# Mutating a minibinder against a TerB family protein

The target is a TerB family tellurite resistance protein from a Cyclobacteriaceae bacterium.

Target sequence: MDIVSRQRINLLIQLAEIKTVKSESPAARIVKRVAKECDFPDKDLNQLLKSPEPIGTFGALSPNQKAKYIYNLGELMASIKFSNHKTLLCQKFAYDLGYSKGEFSSIVNKVQQLKEQSTSDSSQEEAYLRITA

Starting binder sequence: SRREEEIRALSERAVRRFPDDPEVRRALAAARRGDPSAAEELERFLSRALLSVPLGNRENQQFLNRAFAEFERIL

Folding the sequences together gives this model.
Amino acid sequence: MDIVSRQRINLLIQLAEIKTVKSESPAARIVKRVAKECDFPDKDLNQLLKSPEPIGTFGALSPNQKAKYIYNLGELMASIKFSNHKTLLCQKFAYDLGYSKGEFSSIVNKVQQLKEQSTSDSSQEEAYLRITA
Amino acid sequence: SRREEEIRALSERAVRRFPDDPEVRRALAAARRGDPSAAEELERFLSRALLSVPLGNRENQQFLNRAFAEFERIL
């Protein structure tokens, strides 16, 4: 388990405001999928769901790691109706990752297009990452 | 009204945390006058501050996240 994966999952849990991944909600499905992709242990996931950790600064991230972060932020915004507060938090994190407001809006729109074209969340993320790689 | 009192109370807590910020001082002044713009002024401060506070400043970040969530509950 690497620390970048833990930080990303922690962020998604807090933005989605979920306490469990056992439901069929879009937020729970996203978090469950990301945890599985990262081989994130169930014990650590349950710990984060129960007691989310403070969000800290990002260290140096590779372009691929940034792309995964931005895709997951866009995926949440496309799947969950965010309050103004959570929308601003997503914009703040996009800024910290090096994306302008306009760039992030375009990414959210692209993620919405991919979801309309596919029923598999894993194939949507793979397609997005191929385009931005 | 209760909504007005809650906005004023939240503005007072925000001014204590950010005493030199002119936007939050304007929000509190509007709230004390009963000005209908008080909620809008407070929202403007919370939005700007949330975007501006560094992620490493955990105390201000936590305060702003809680304050913004409370603001949305009031409205």
């Amino acid at each position: 388990m690497d620390i970048v994966s833990r930080q990303r999952i922690n962020l998604l849990i807090q933005l989605a405001e979920i306490k469990t991944v056992k439901s069929e909600s879009p937020a729970a499905r996203i978090v469950k999928r990301v945890a599985k992709e990262c081989d994130f242990p169930d014990k650590d996931l349950n710990q984060l769901l129960k007691s989310p950790e403070p969000i800290g600064t990002f260290g140096a991230l590779s372009p691929n790691q940034k792309a995964k972060y931005i895709y997951n932020l866009g995926e949440l915004m496309a799947s969950i109706k965010f309050s103004n507060h959570k929308t601003l938090l997503c914009q703040k994190f996009a800024y910290d990752l090096g994306y302008s407001k306009g760039e992030f809006s375009s990414i959210v729109n692209k993620v919405q297009q991919l979801k309309e074209q596919s029923t598999s969340d894993s194939s949507q993320e793979e397609a997005y990452l191929r385009i931005t790689a | 009204s209760r909504r007005e009192e809650e906005i004023r109370a939240l503005s007072e807590r925000a001014v204590r945390r950010f005493p030199d910020d002119p936007e939050v001082r304007r929000a509190l002044a509007a709230a004390r006058r009963g000005d209908p713009s008080a909620a809008e002024e407070l929202e403007r401060f919370l939005s700007r501050a949330l975007l501006s506070v560094p992620l490493g400043n955990r105390e201000n970040q936590q305060f702003l996240n809680r304050a913004f969530a409370e603001f949305e509950r009031i409205l």

All structures and binding outcomes here are predictions from a modelled interface, not measurements.

## Trial 1: S47K

Versus the parent sequence, initially the starting binder, the S47K variant is probably the weaker binder. S47, in binder helix 3, only grazes target L88. Lysine may be too long for this spot, but the variant cannot be placed reliably on the target, so the cause is uncertain.

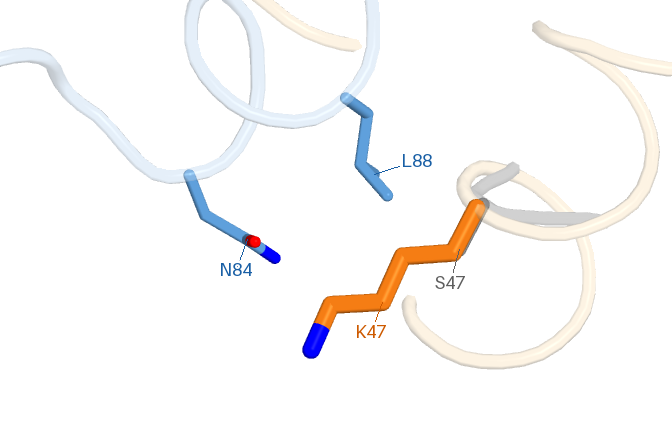
S47K overlaid on the parent pose, with the old side chain gray, the new one orange, and target N84 and L88 blue. Here and below, any dashes link polar atoms that lie close in one sampled model; some don't hold up in repeat predictions, and the text doesn't count them.

## Trial 2: F68W and E72D

The F68W and E72D pair is predicted to reduce affinity. In binder helix 4, F68 rests against target H85 and L88, while E72 hydrogen-bonds to target S83 and the backbone of N84 and H85. The variant has no dependable binding geometry. Tryptophan may crowd the site, or the shorter aspartate may fall short of those partners.

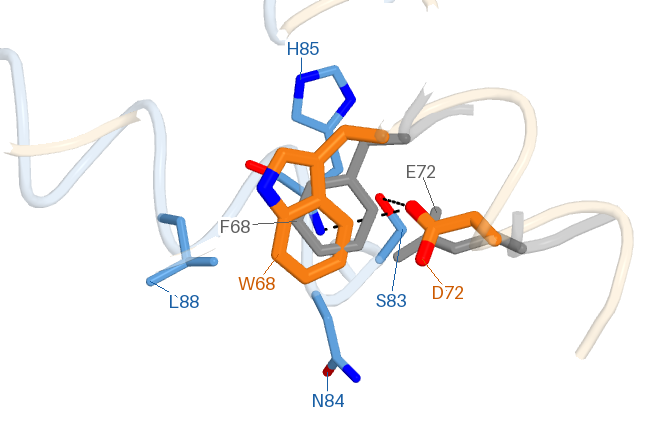
F68W and E72D beside target S83, N84, H85 and L88.

## Trial 3: S47H and E72K

With S47H and E72K included, the binder is expected to underperform the parent sequence. Its placement is uncertain, but lysine cannot accept hydrogen bonds as E72 does around target S83. The added bulk at binder position 47 could also contribute.

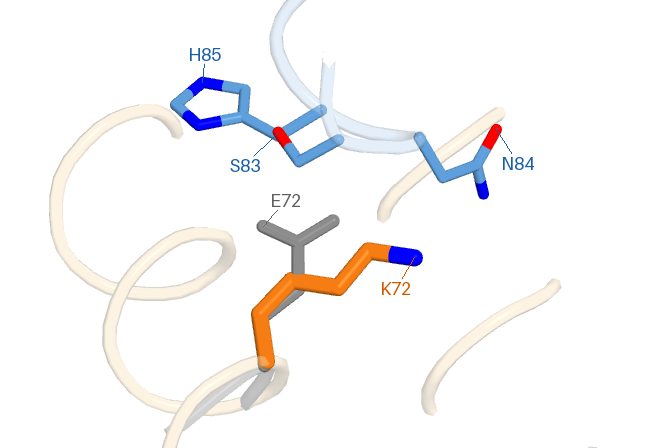
E72K overlaid on the parent pose, near target S83, N84 and H85.

## Trial 4: E40A and R58H

Introduced into the parent sequence, E40A and R58H produce a predicted gain in binding. Position 40, in helix 3, makes no lasting target contact before or after. In helix 4, H58 settles against target G56, whereas arginine had no steady partner. A compact ring may suit this target loop, although neither mutation is tested alone. Both are carried forward.

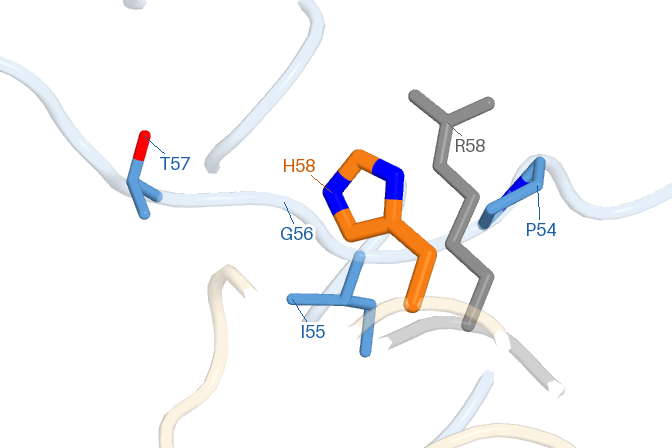
R58H beside target P54, I55, G56 and T57.

## Trial 5: L51M and Q61R

Once L51M and Q61R are made, the binder is predicted to grip far more loosely than the parent sequence. L51, in helix 3, lies against target L88 and K92, while Q61, in helix 4, has no steady partner. The variant's contacts are unresolved. Flexible methionine may pack less well, or arginine may be repelled by target K92.

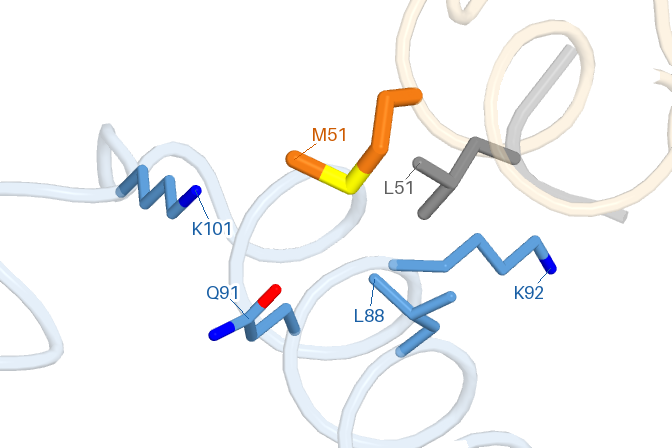
L51M among target L88, Q91, K92 and K101.

## Trial 6: Q61L

Q61L versus the parent sequence gives a large predicted advantage to the variant. Where glutamine made no consistent contact, leucine packs against target I55 and K92, probably burying nonpolar surface, including the lysine's hydrocarbon stem. Binder L51 gains a backbone hydrogen bond to target K92, and binder L55 reaches target T57, although H58 leaves target G56. Q61L joins the parent sequence.

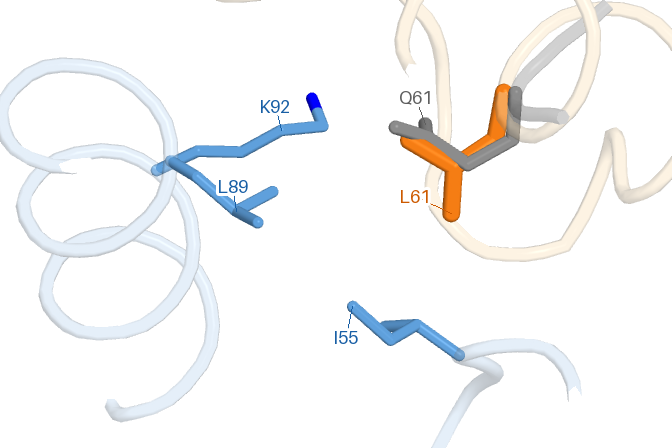
Q61L beside target I55, L89 and K92.

## Trial 7: L50I and A69K

Against the parent sequence, the variant with L50I and A69K is predicted to be the weaker binder. L50, in helix 3, contacts target L89 and makes a backbone hydrogen bond to target K92. Isoleucine only skims this surface, perhaps because it branches closer to the backbone, and binder L51 also loses its bond to K92. In helix 4, K69 forms a salt bridge with target E17, apparently without compensating.

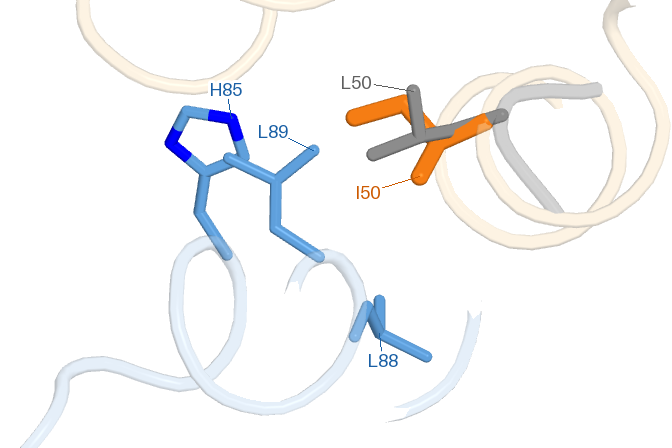
L50I beside target H85, L88 and L89.

## Trial 8: L55Y and A69L

Together, L55Y and A69L are computed to be affinity-reducing. In the binder loop, tyrosine hydrogen-bonds to the backbone of target F58 and G59 but gives up leucine's packing against target K92 and F93. L69 adds packing against target H85. Binder L50 and L51 gain packing but lose their backbone bonds to target K92. These mixed changes offer no single explanation.

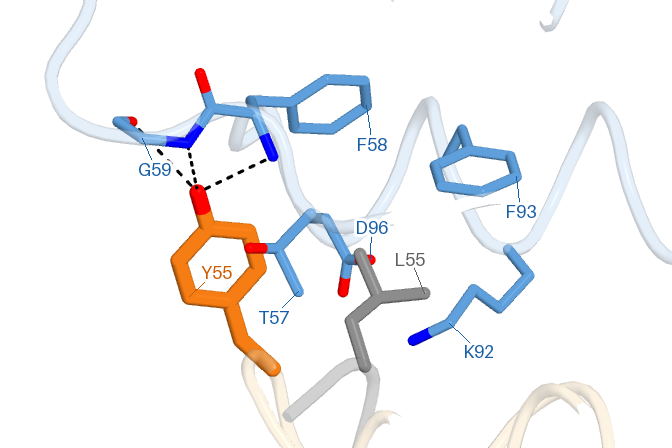
L55Y among target T57, F58, G59, K92, F93 and D96.

## Trial 9: L55K and Q62N

With L55K and Q62N included, the binder is expected to outbind the parent sequence. K55 trades leucine's broad contacts for packing against target D96 and a hydrogen bond to its backbone. In helix 4, Q62 only brushed target P54, whereas the shorter asparagine nestles against target P54 and I55 and bonds to the I55 backbone.

Binder L50 and L51 rearrange as in trial 8, so the gain more plausibly comes from the new side chains, though their shares are unknown. Both mutations are kept.

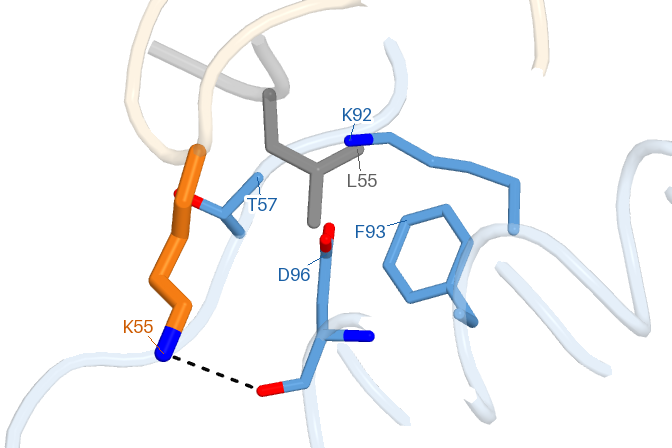
L55K near target T57, K92, F93 and D96.

## Trial 10: E43G and N62Y

Introducing E43G and N62Y into the parent sequence produces a large predicted loss in binding. Glycine removes a hydrogen bond to target N84 and may loosen helix 3. Tyrosine, perhaps too bulky for asparagine's niche, loses target I55 and hardly meets P54. Binder L61 also loses the contact it now has with target F93 in the parent.

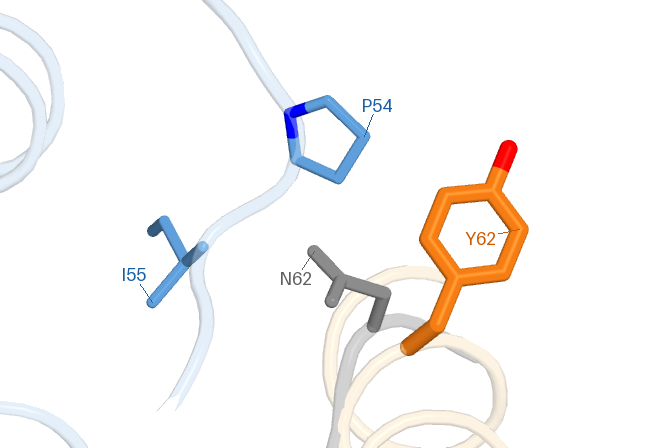
N62Y beside target P54 and I55.

## Trial 11: H58Q and N62R

Once H58Q and N62R are made, the modelled grip is looser than that of the parent sequence. In the parent, H58 now lies along target G56 and T57, hydrogen-bonding to the threonine's side chain and backbone. Glutamine retains only the packing against target G56, and R62 only that against target P54. Losing the hydrogen bonds to this loop is the likely cost.

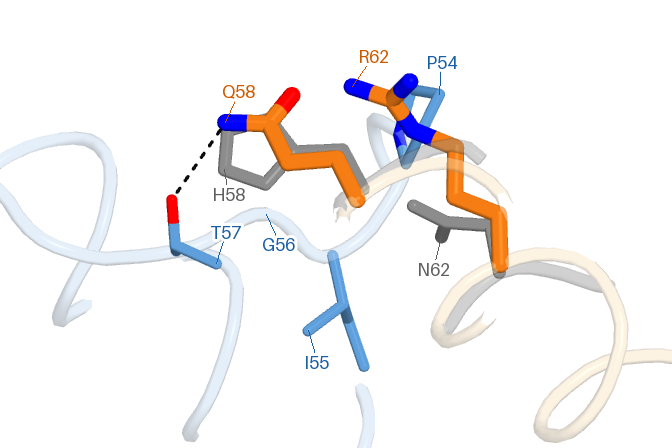
H58Q and N62R along target P54, I55, G56 and T57.

## Trial 12: L51H and P54D

Comparing L51H and P54D with the parent sequence gives a large predicted advantage to the parent. L51 sits among target L88, Q91, K92 and Y95, while the binder's loop residue P54 just reaches K92. No trustworthy arrangement emerges for the variant. Histidine may be too polar for this patch, and replacing proline may slacken the loop.

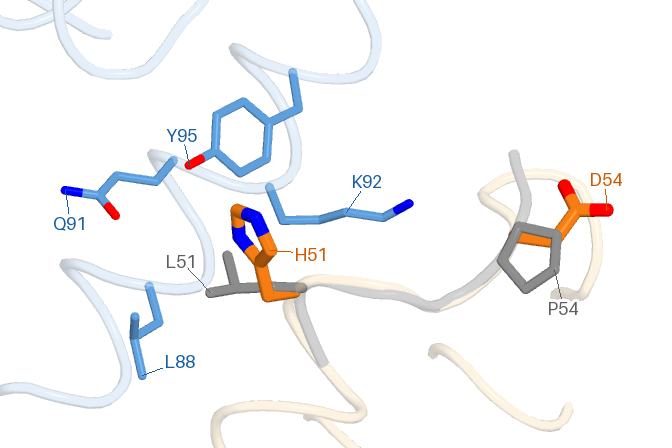
L51H and P54D overlaid on the parent pose, near target L88, Q91, K92 and Y95.

## Trial 13: L51F

Versus the parent sequence, the L51F variant is predicted to bind about equally well. Phenylalanine keeps leucine's partners and adds target K101, but binder E43 and L61 lose their contacts with target N84 and F93, respectively. The patch seems to tolerate a larger hydrophobic group without net benefit, and leucine stays.

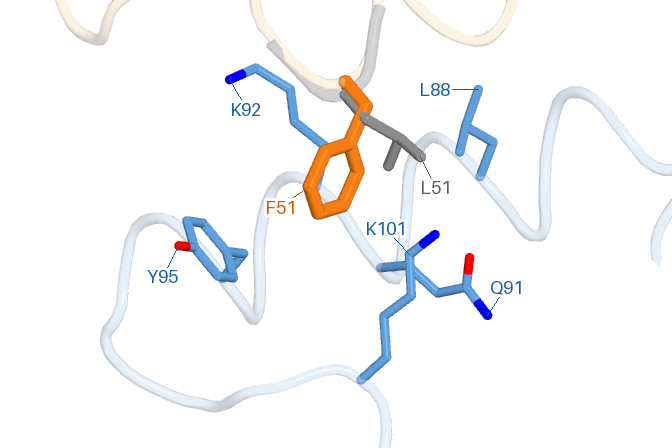
L51F among target L88, Q91, K92, Y95 and K101.

## Trial 14: N65D and E72I

The N65D and E72I pair is predicted to reduce affinity sharply. From helix 4, both original residues hydrogen-bond to target H85, and E72 also bonds to target S83. The variant's binding mode is unclear, but isoleucine cannot replace glutamate's polar bonds, and aspartate puts a charge where a neutral amide sat.

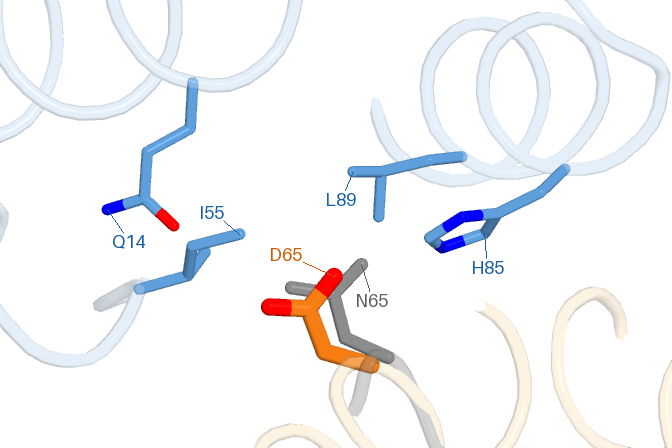
N65D overlaid on the parent pose, near target Q14, I55, H85 and L89.

## Trial 15: H58M and N65L

Carrying H58M and N65L, the binder is expected to fall behind the parent sequence. M58 lies against target I55, G56 and T57, and L65 against target Q14, I55 and L89, but the original hydrogen bonds from these positions to target T57 and H85 disappear. The binder shifts, and L51 loses target Q91 and K92. Nonpolar packing seems a poor substitute for these directional bonds.

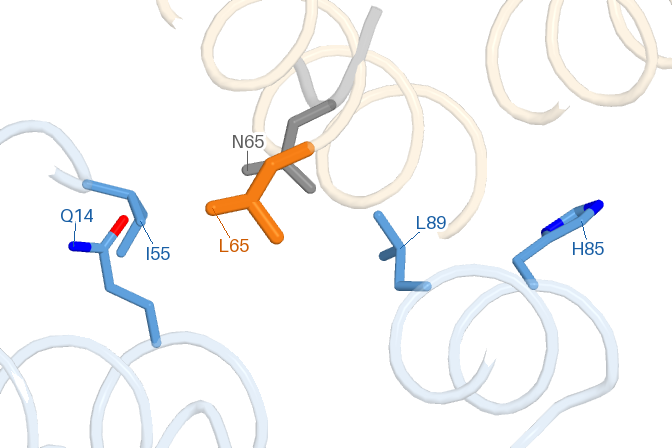
N65L among target Q14, I55, H85 and L89.

## Trial 16: K55P and N65T

Placed in the parent sequence, K55P and N65T produce a large computed loss in binding. Proline cannot donate lysine's hydrogen bond to target D96, and threonine meets target L89 instead of bonding to H85. Binder E43 also loses target N84, and L51 loses target Q91 and Y95, suggesting a wider disturbance that either mutation could cause.

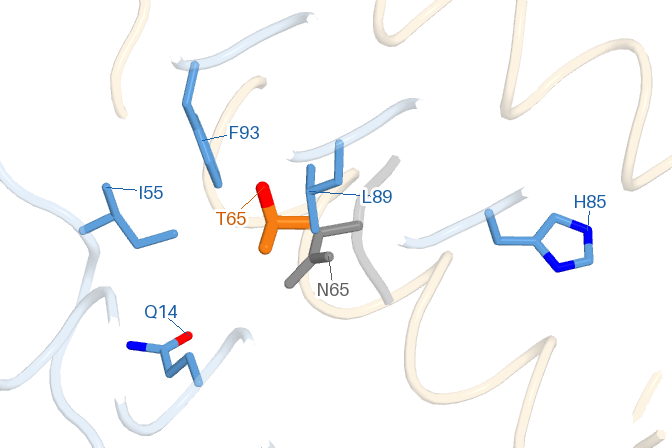
N65T near target Q14, I55, H85, L89 and F93.

## What the target wants from a binder

The best design comes from trial 9 and carries E40A, L55K, R58H, Q61L and Q62N. Its interface is modelled with confidence, and it is predicted to bind far better than the starting binder.

Final sequence: SRREEEIRALSERAVRRFPDDPEVRRALAAARRGDPSAAAELERFLSRALLSVPKGNHENLNFLNRAFAEFERIL

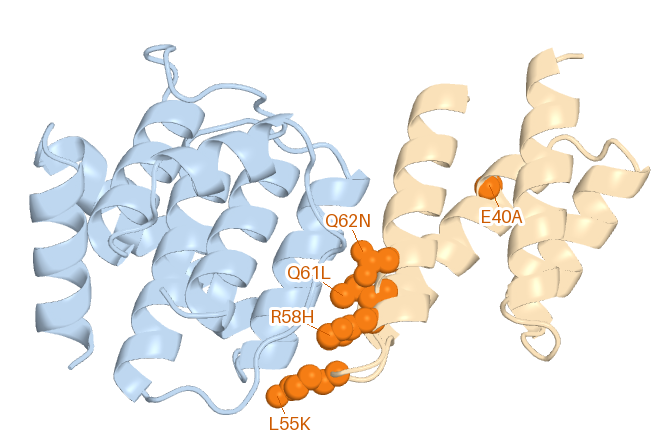
The final complex, with the target pale blue, the binder pale orange and side chains that differ from the start as orange spheres.

The predictions favor a hydrophobic center, with binder L50, L51, L61 and F68 against the target's helical surface from H85 to Y95. Leucine at 61 is the only gain traced to a single mutation, and position 51 accepts leucine or phenylalanine.

Around this center, they favor polar side chains that make well-fitted hydrogen bonds: E43 to target N84, K55 to target D96, H58 to target T57, N62 to target I55, N65 to target H85, and E72 to target S83 and H85.

They disfavor lysine at binder position 47. On the less certain evidence of paired mutations, they also argue against isoleucine at 50, histidine at 51, arginine at 61, bulky residues at 62, and replacing H58, N65 or E72.